Researcher: The target is an archaeal rhodanese domain-containing protein: MQNIEYEEALAVAKQNGKKLVWLGSEPTDYIRSLLDLEEEVIEAADPMEMLNAPKEELLKYEGSVLVCYHGNTSAFVSEMIKDKHGIETFNLKGGITSIVGEIF

The starting design is an 82-residue minibinder: HPLTPEERRRRERRRLRAVIRLARRHIAGQQRLLARQRALVAQQRRGRQGSPRSVQRAAATTGMIAHDKRILRLAQRALARV

How does it sit?

Modeller: Two binder helices lie across a largely helical patch. On the first, R15 forms a salt bridge with target D83, V19 rests on M80, L22 meets F76 and E79, and H26 hydrogen-bonds to T73 while touching F76. On the second, R57 pairs with target E26, M64 covers P47, M48 and L51, H67 meets M48, L51 and N52, and D68 and I71 lean on F76. All structures and binding effects here are computed estimates, untested by experiment.

Researcher: What happens with R32→A/M64→E?

Modeller: Predicted affinity falls sharply, and the mutant has no reliable placement on the target. Binder R32 has no lasting contact to lose, but M64 lies against target P47, M48 and L51. Putting a charge on that greasy patch is the likelier problem.

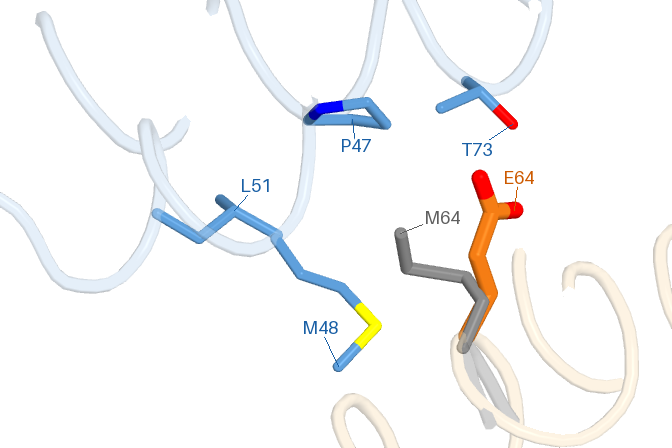
M64→E overlaid on the baseline pose near P47, M48 and L51, with the old side chain gray, the new one orange and target residues blue. Throughout, dashed lines are the polar contacts of just the one model drawn; a bond that most other predictions lack is treated as absent in the text.

Researcher: And R53→Q/R57→K, on the second helix?

Modeller: It is a much poorer predicted binder, with an uncertain pose. Binder R53 only grazes target E26 and P27, while R57 makes the salt bridge to E26. Lysine keeps the charge, so arginine's reach and flat tip may matter, though losing the charge at 53 could contribute.

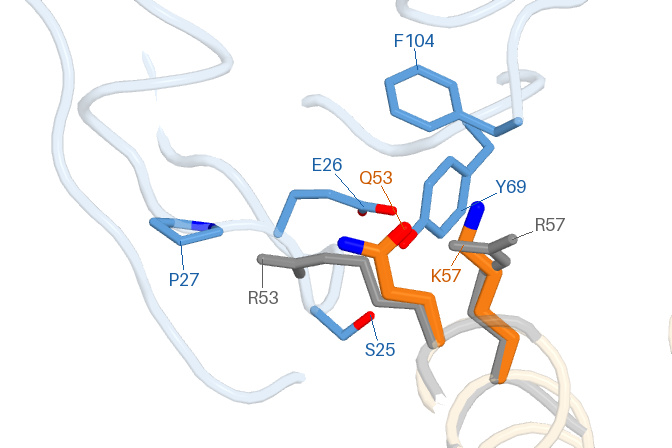
R53→Q/R57→K overlaid near target E26, P27, Y69 and F104.

Researcher: How does H26→Y/H67→Q fare?

Modeller: The predicted effect is strongly negative, leaving no dependable pose. Both histidines combine packing with a hydrogen bond, H26 to target T73 and H67 to N52. Tyrosine may be too long for the first site, and glutamine offers no ring to M48 and L51 at the second.

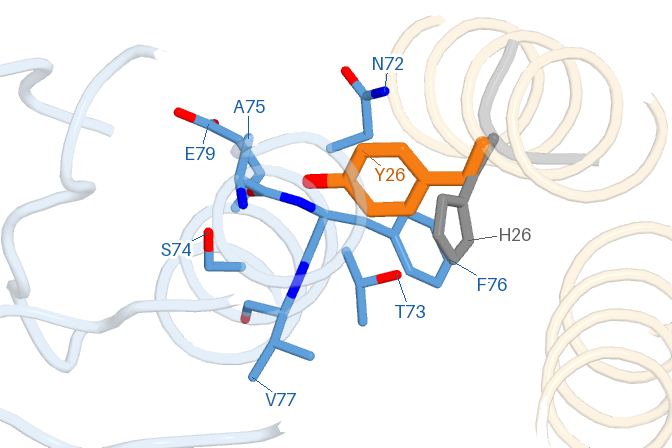
H26→Y overlaid near target N72, T73 and F76.

Researcher: What about Q30→I/I71→V?

Modeller: Predicted affinity falls a long way, and the docking becomes unclear. Binder Q30 brushes target T73, and I71 rests on F76. Isoleucine removes a polar group near the threonine and valine shortens the reach toward the ring; either could be responsible.

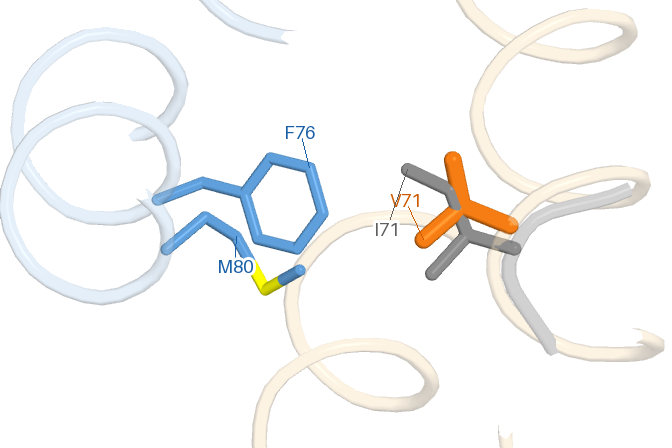
I71→V overlaid near target F76 and M80.

Researcher: Suppose the swaps are M64→Q/I71→L.

Modeller: That makes a far poorer predicted binder, without a trustworthy pose. Glutamine is uncharged but still polar, so it probably suits target P47, M48 and L51 less well than methionine. Leucine also moves the branch point of the side chain facing F76.

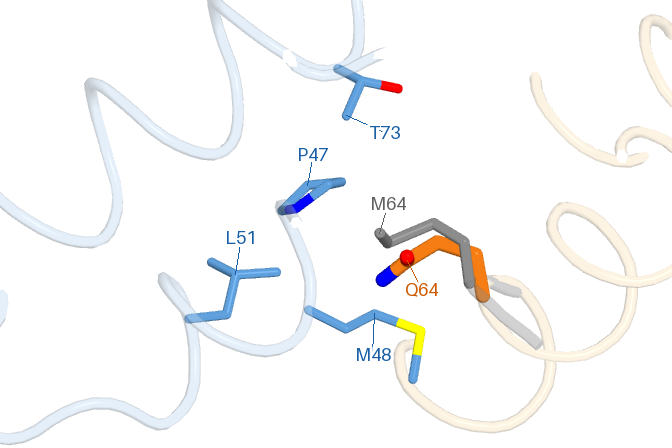
M64→Q overlaid near target P47, M48 and L51.

Researcher: On the first helix, what does V19→E/Q30→N do?

Modeller: Its predicted effect is heavily negative, and no clear binding mode emerges. Binder V19 sits on target M80, close to D83, which might repel a glutamate. Asparagine also shortens the side chain beside T73.

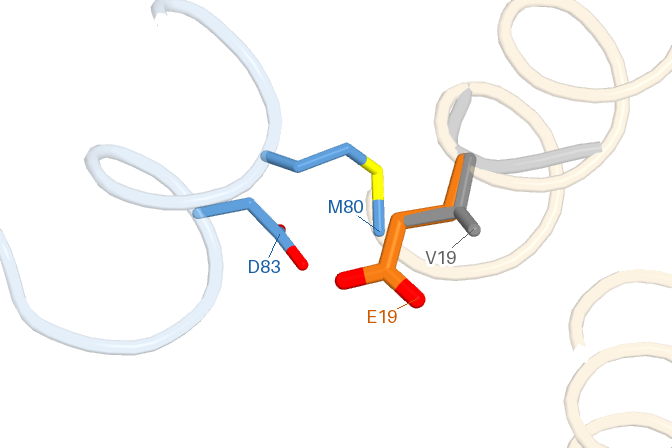
V19→E overlaid near target M80 and D83.

Researcher: And A23→L/H67→F?

Modeller: Predicted affinity falls steeply, with the placement unresolved. Binder A23 just skims target F76, so leucine may crowd that spot. Phenylalanine keeps a ring for M48 and L51 but cannot make histidine's hydrogen bond to N52. This pair alone cannot separate the effects.

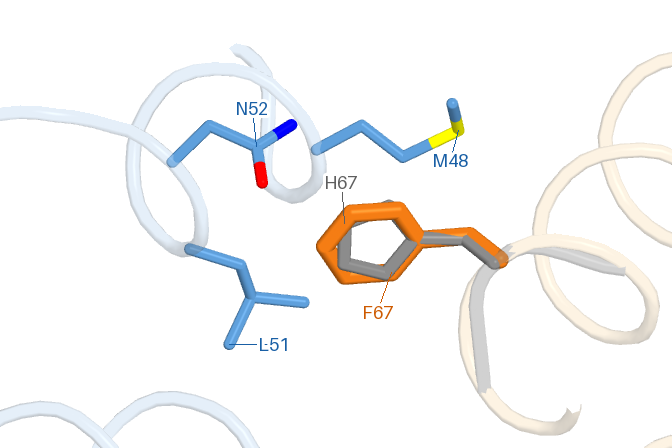
H67→F overlaid near target M48, L51 and N52.

Researcher: How about E12→R/R57→A?

Modeller: This is a much poorer predicted binder that finds no convincing pose. Binder E12 has no persistent target contact, whereas alanine at 57 cannot pair with target E26. That missing salt bridge is the more plausible cause.

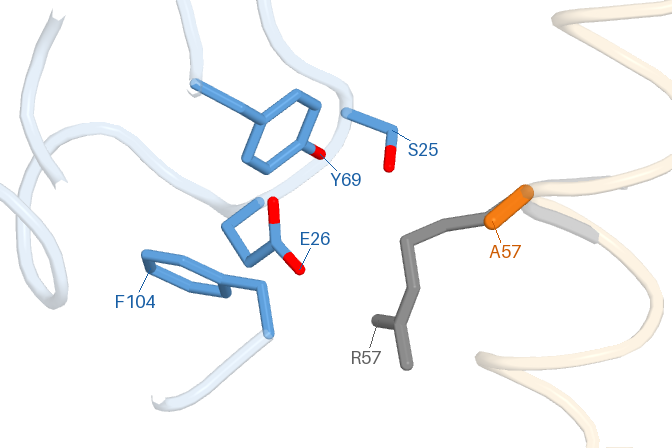
R57→A overlaid near target E26, Y69 and F104.

Researcher: What comes of R15→L/R57→E?

Modeller: A large negative predicted effect, with no settled pose. Leucine cannot form R15's salt bridge to target D83, and glutamate at 57 would bring a like charge toward E26. Both changes probably work against this acidic surface.

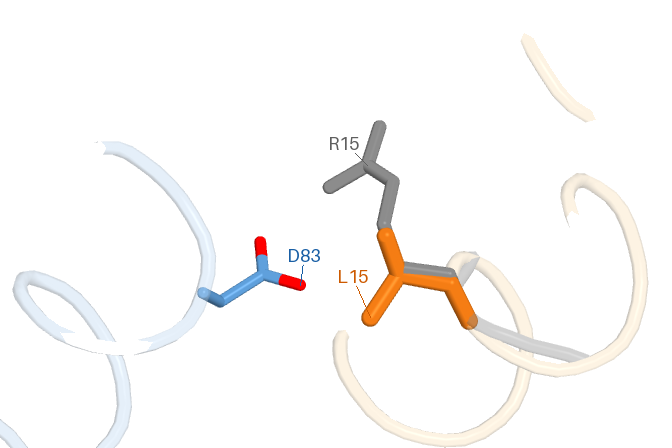
R15→L overlaid near target D83.

Researcher: What does V19→R/G63→A do?

Modeller: Predicted affinity rises. Binder R19 keeps valine's contact with target M80 and adds a salt bridge to D83, which suits a side chain with a hydrocarbon stem and charged tip. Where G63 hardly reached M48, alanine's methyl now rests against it, and alanine generally steadies helices too. R57 also gains contact with target F104. The swaps can't be credited separately, and both enter the baseline.

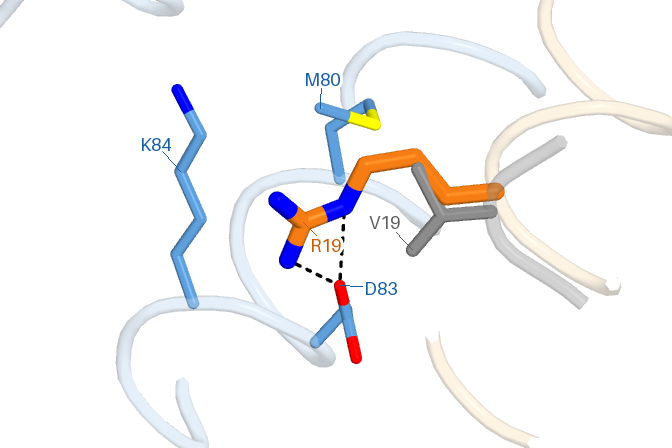
V19→R beside target M80, D83 and K84.

Researcher: From that baseline, what about A23→T/H26→Y?

Modeller: The mutant is a far poorer predicted binder, and its pose is doubtful. Binder H26 nestles against target N72, T73 and F76, hydrogen-bonding to T73. Tyrosine may not reproduce that geometry, while threonine adds bulk near F76 and is less comfortable than alanine in a helix.

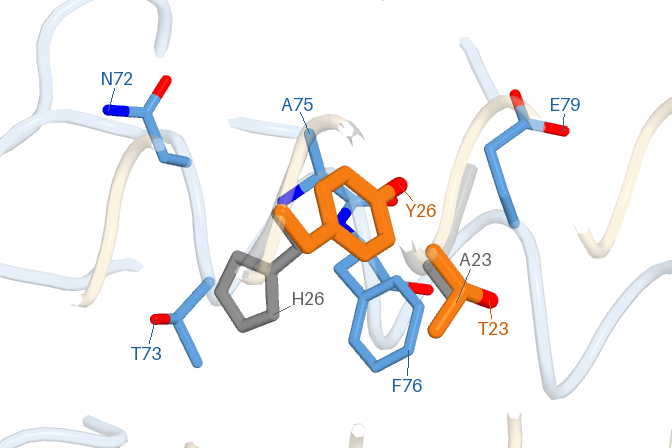
A23→T/H26→Y overlaid near target N72, T73 and F76.

Researcher: And R57→L/H67→R?

Modeller: The predicted effect is strongly negative, with no credible docking. Binder R57 lies against target Y69 and F104 while pairing with E26, and leucine could at best replace the packing. Arginine at 67 brings a charge toward M48 and L51, which may also hurt.

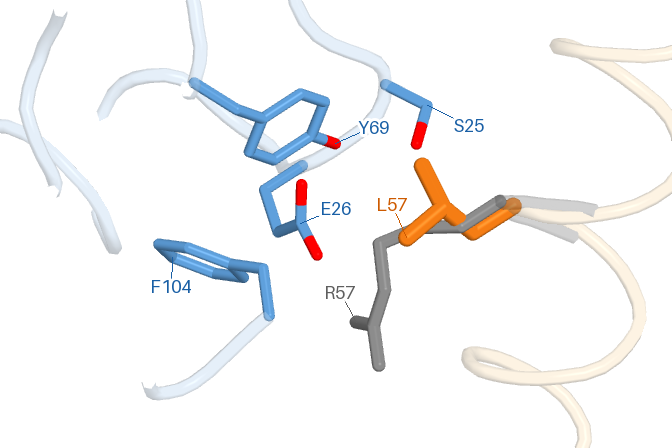
R57→L overlaid near target E26, Y69 and F104.

Researcher: How does L22→R/H67→F turn out?

Modeller: It is a better predicted binder. R22 retains leucine's contacts with target F76 and E79, gives up M80 and forms a salt bridge to D83. F67 loses the hydrogen bond to N52 but still covers M48, L51 and N52, a mostly nonpolar site suited to its ring. Elsewhere, binder H26 parts from N72, D68 from F76 and I71 from M80. Neither swap is isolated, but F67 is tolerated here, casting suspicion on A23→L earlier. Both join the baseline.

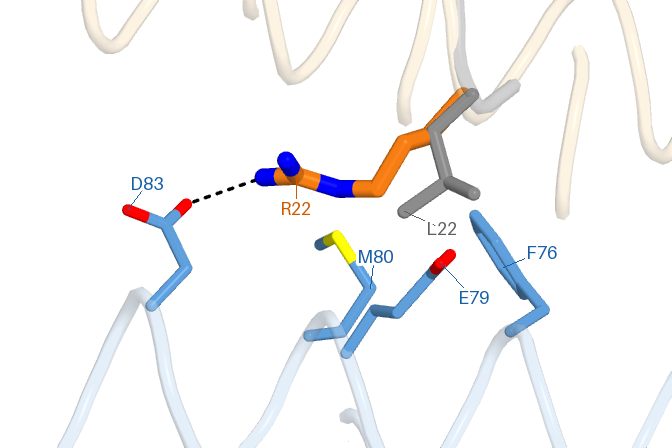
L22→R beside target F76, E79, M80 and D83.

Researcher: With those in place, what does H26→Y/R57→K give?

Modeller: Predicted affinity falls greatly, and the pose is no longer dependable. The swaps keep a ring and a charge, yet may disturb H26's hydrogen bond to target T73 and R57's fit among E26, Y69 and F104.

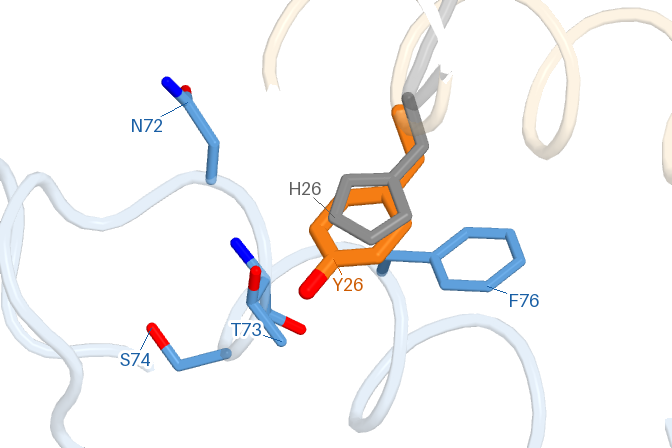
H26→Y overlaid near target N72, T73 and F76.

Researcher: What about A23→T/R36→E?

Modeller: A much poorer predicted binder results, with no secure placement. Binder A23 and R36 only graze target F76 and H70 respectively, so the contacts explain little. Crowding at 23 or a new negative charge near target E102 are possibilities.

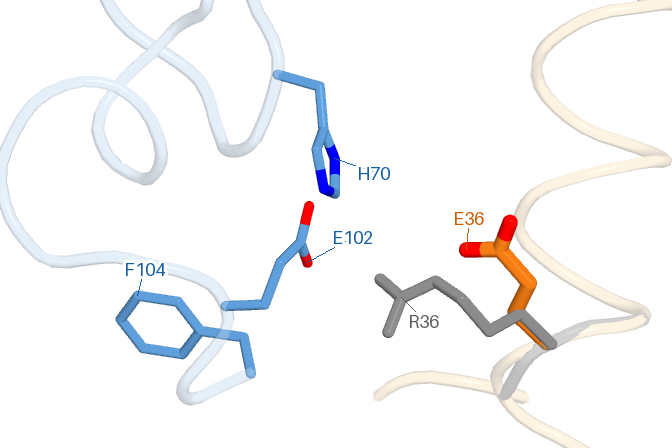
R36→E overlaid near target H70, E102 and F104.

Researcher: And H26→L/R57→L?

Modeller: The predicted effect is severely negative, and the binding mode is unclear. Leucines can supply neither the hydrogen bond to target T73 nor the salt bridge to E26. Hydrophobic bulk apparently cannot stand in for both.

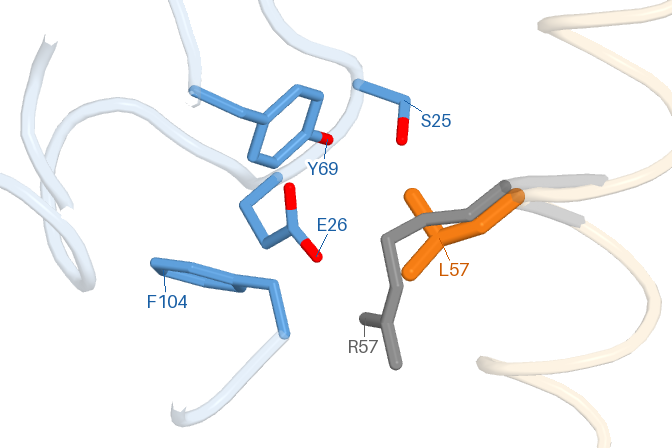
R57→L overlaid near target E26, Y69 and F104.

Researcher: How does R53→Q/R57→K behave on this baseline?

Modeller: Predicted affinity falls sharply, though this time there is a pose to inspect. Binder K57 keeps the salt bridge to target E26 but loses arginine's contacts with Y69 and F104, and Q53 loses the faint touch on E26 and P27. This suggests that arginine's packing against the rings matters alongside its charge, although the swap at 53 may share the blame.

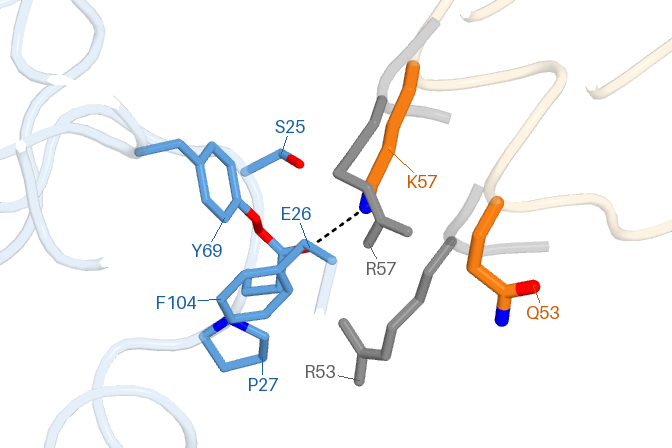
R53→Q/R57→K beside target E26, P27, Y69 and F104.

Researcher: And A23→T/H26→Y on this baseline?

Modeller: It is again a far poorer predicted binder with an unreliable pose. The swaps at 22 and 67 do not rescue it, and the likely difficulty remains extra bulk near target F76 or a disturbed hydrogen bond to T73.

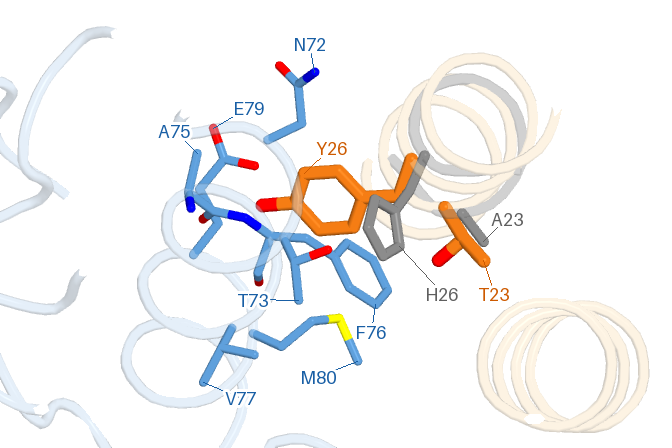
A23→T/H26→Y overlaid near target T73, F76 and E79.

Researcher: Which design is best overall?

Modeller: The one carrying V19→R/L22→R/G63→A/H67→F, a far better predicted binder than the start, with a confidently modelled interface: HPLTPEERRRRERRRLRARIRRARRHIAGQQRLLARQRALVAQQRRGRQGSPRSVQRAAATTAMIAFDKRILRLAQRALARV

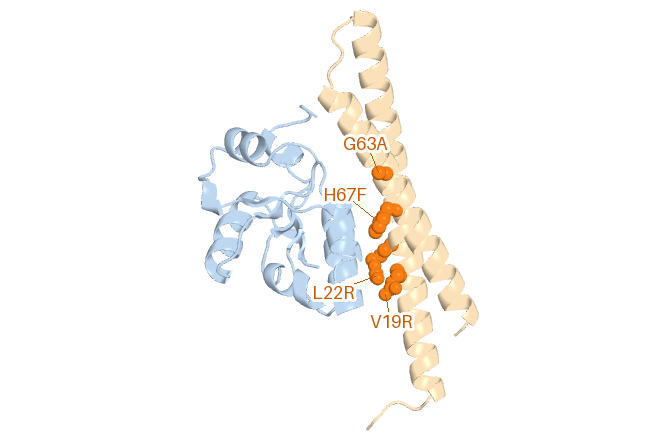
The final complex, with the target pale blue, the binder pale orange and the side chains changed from the start as orange spheres.

Researcher: So what does this target want from a binder?

Modeller: The predictions favor arginines at binder positions 15, 19 and 22 around target D83, with the latter two also lying on M80 and F76 respectively. They favor arginine at 57, pairing with E26 and packing against Y69 and F104, and hydrogen bonds to T73 from H26 and Q30. The nonpolar surfaces suit A63, M64 and F67 around target M48, and I71 against F76.

They disfavor acidic residues facing D83 or E26, polar ones at 64, anything larger than alanine at 23, and the tested replacements for H26 and R57, even lysine for arginine. Since every mutant pairs two swaps, each preference at a single position remains an inference.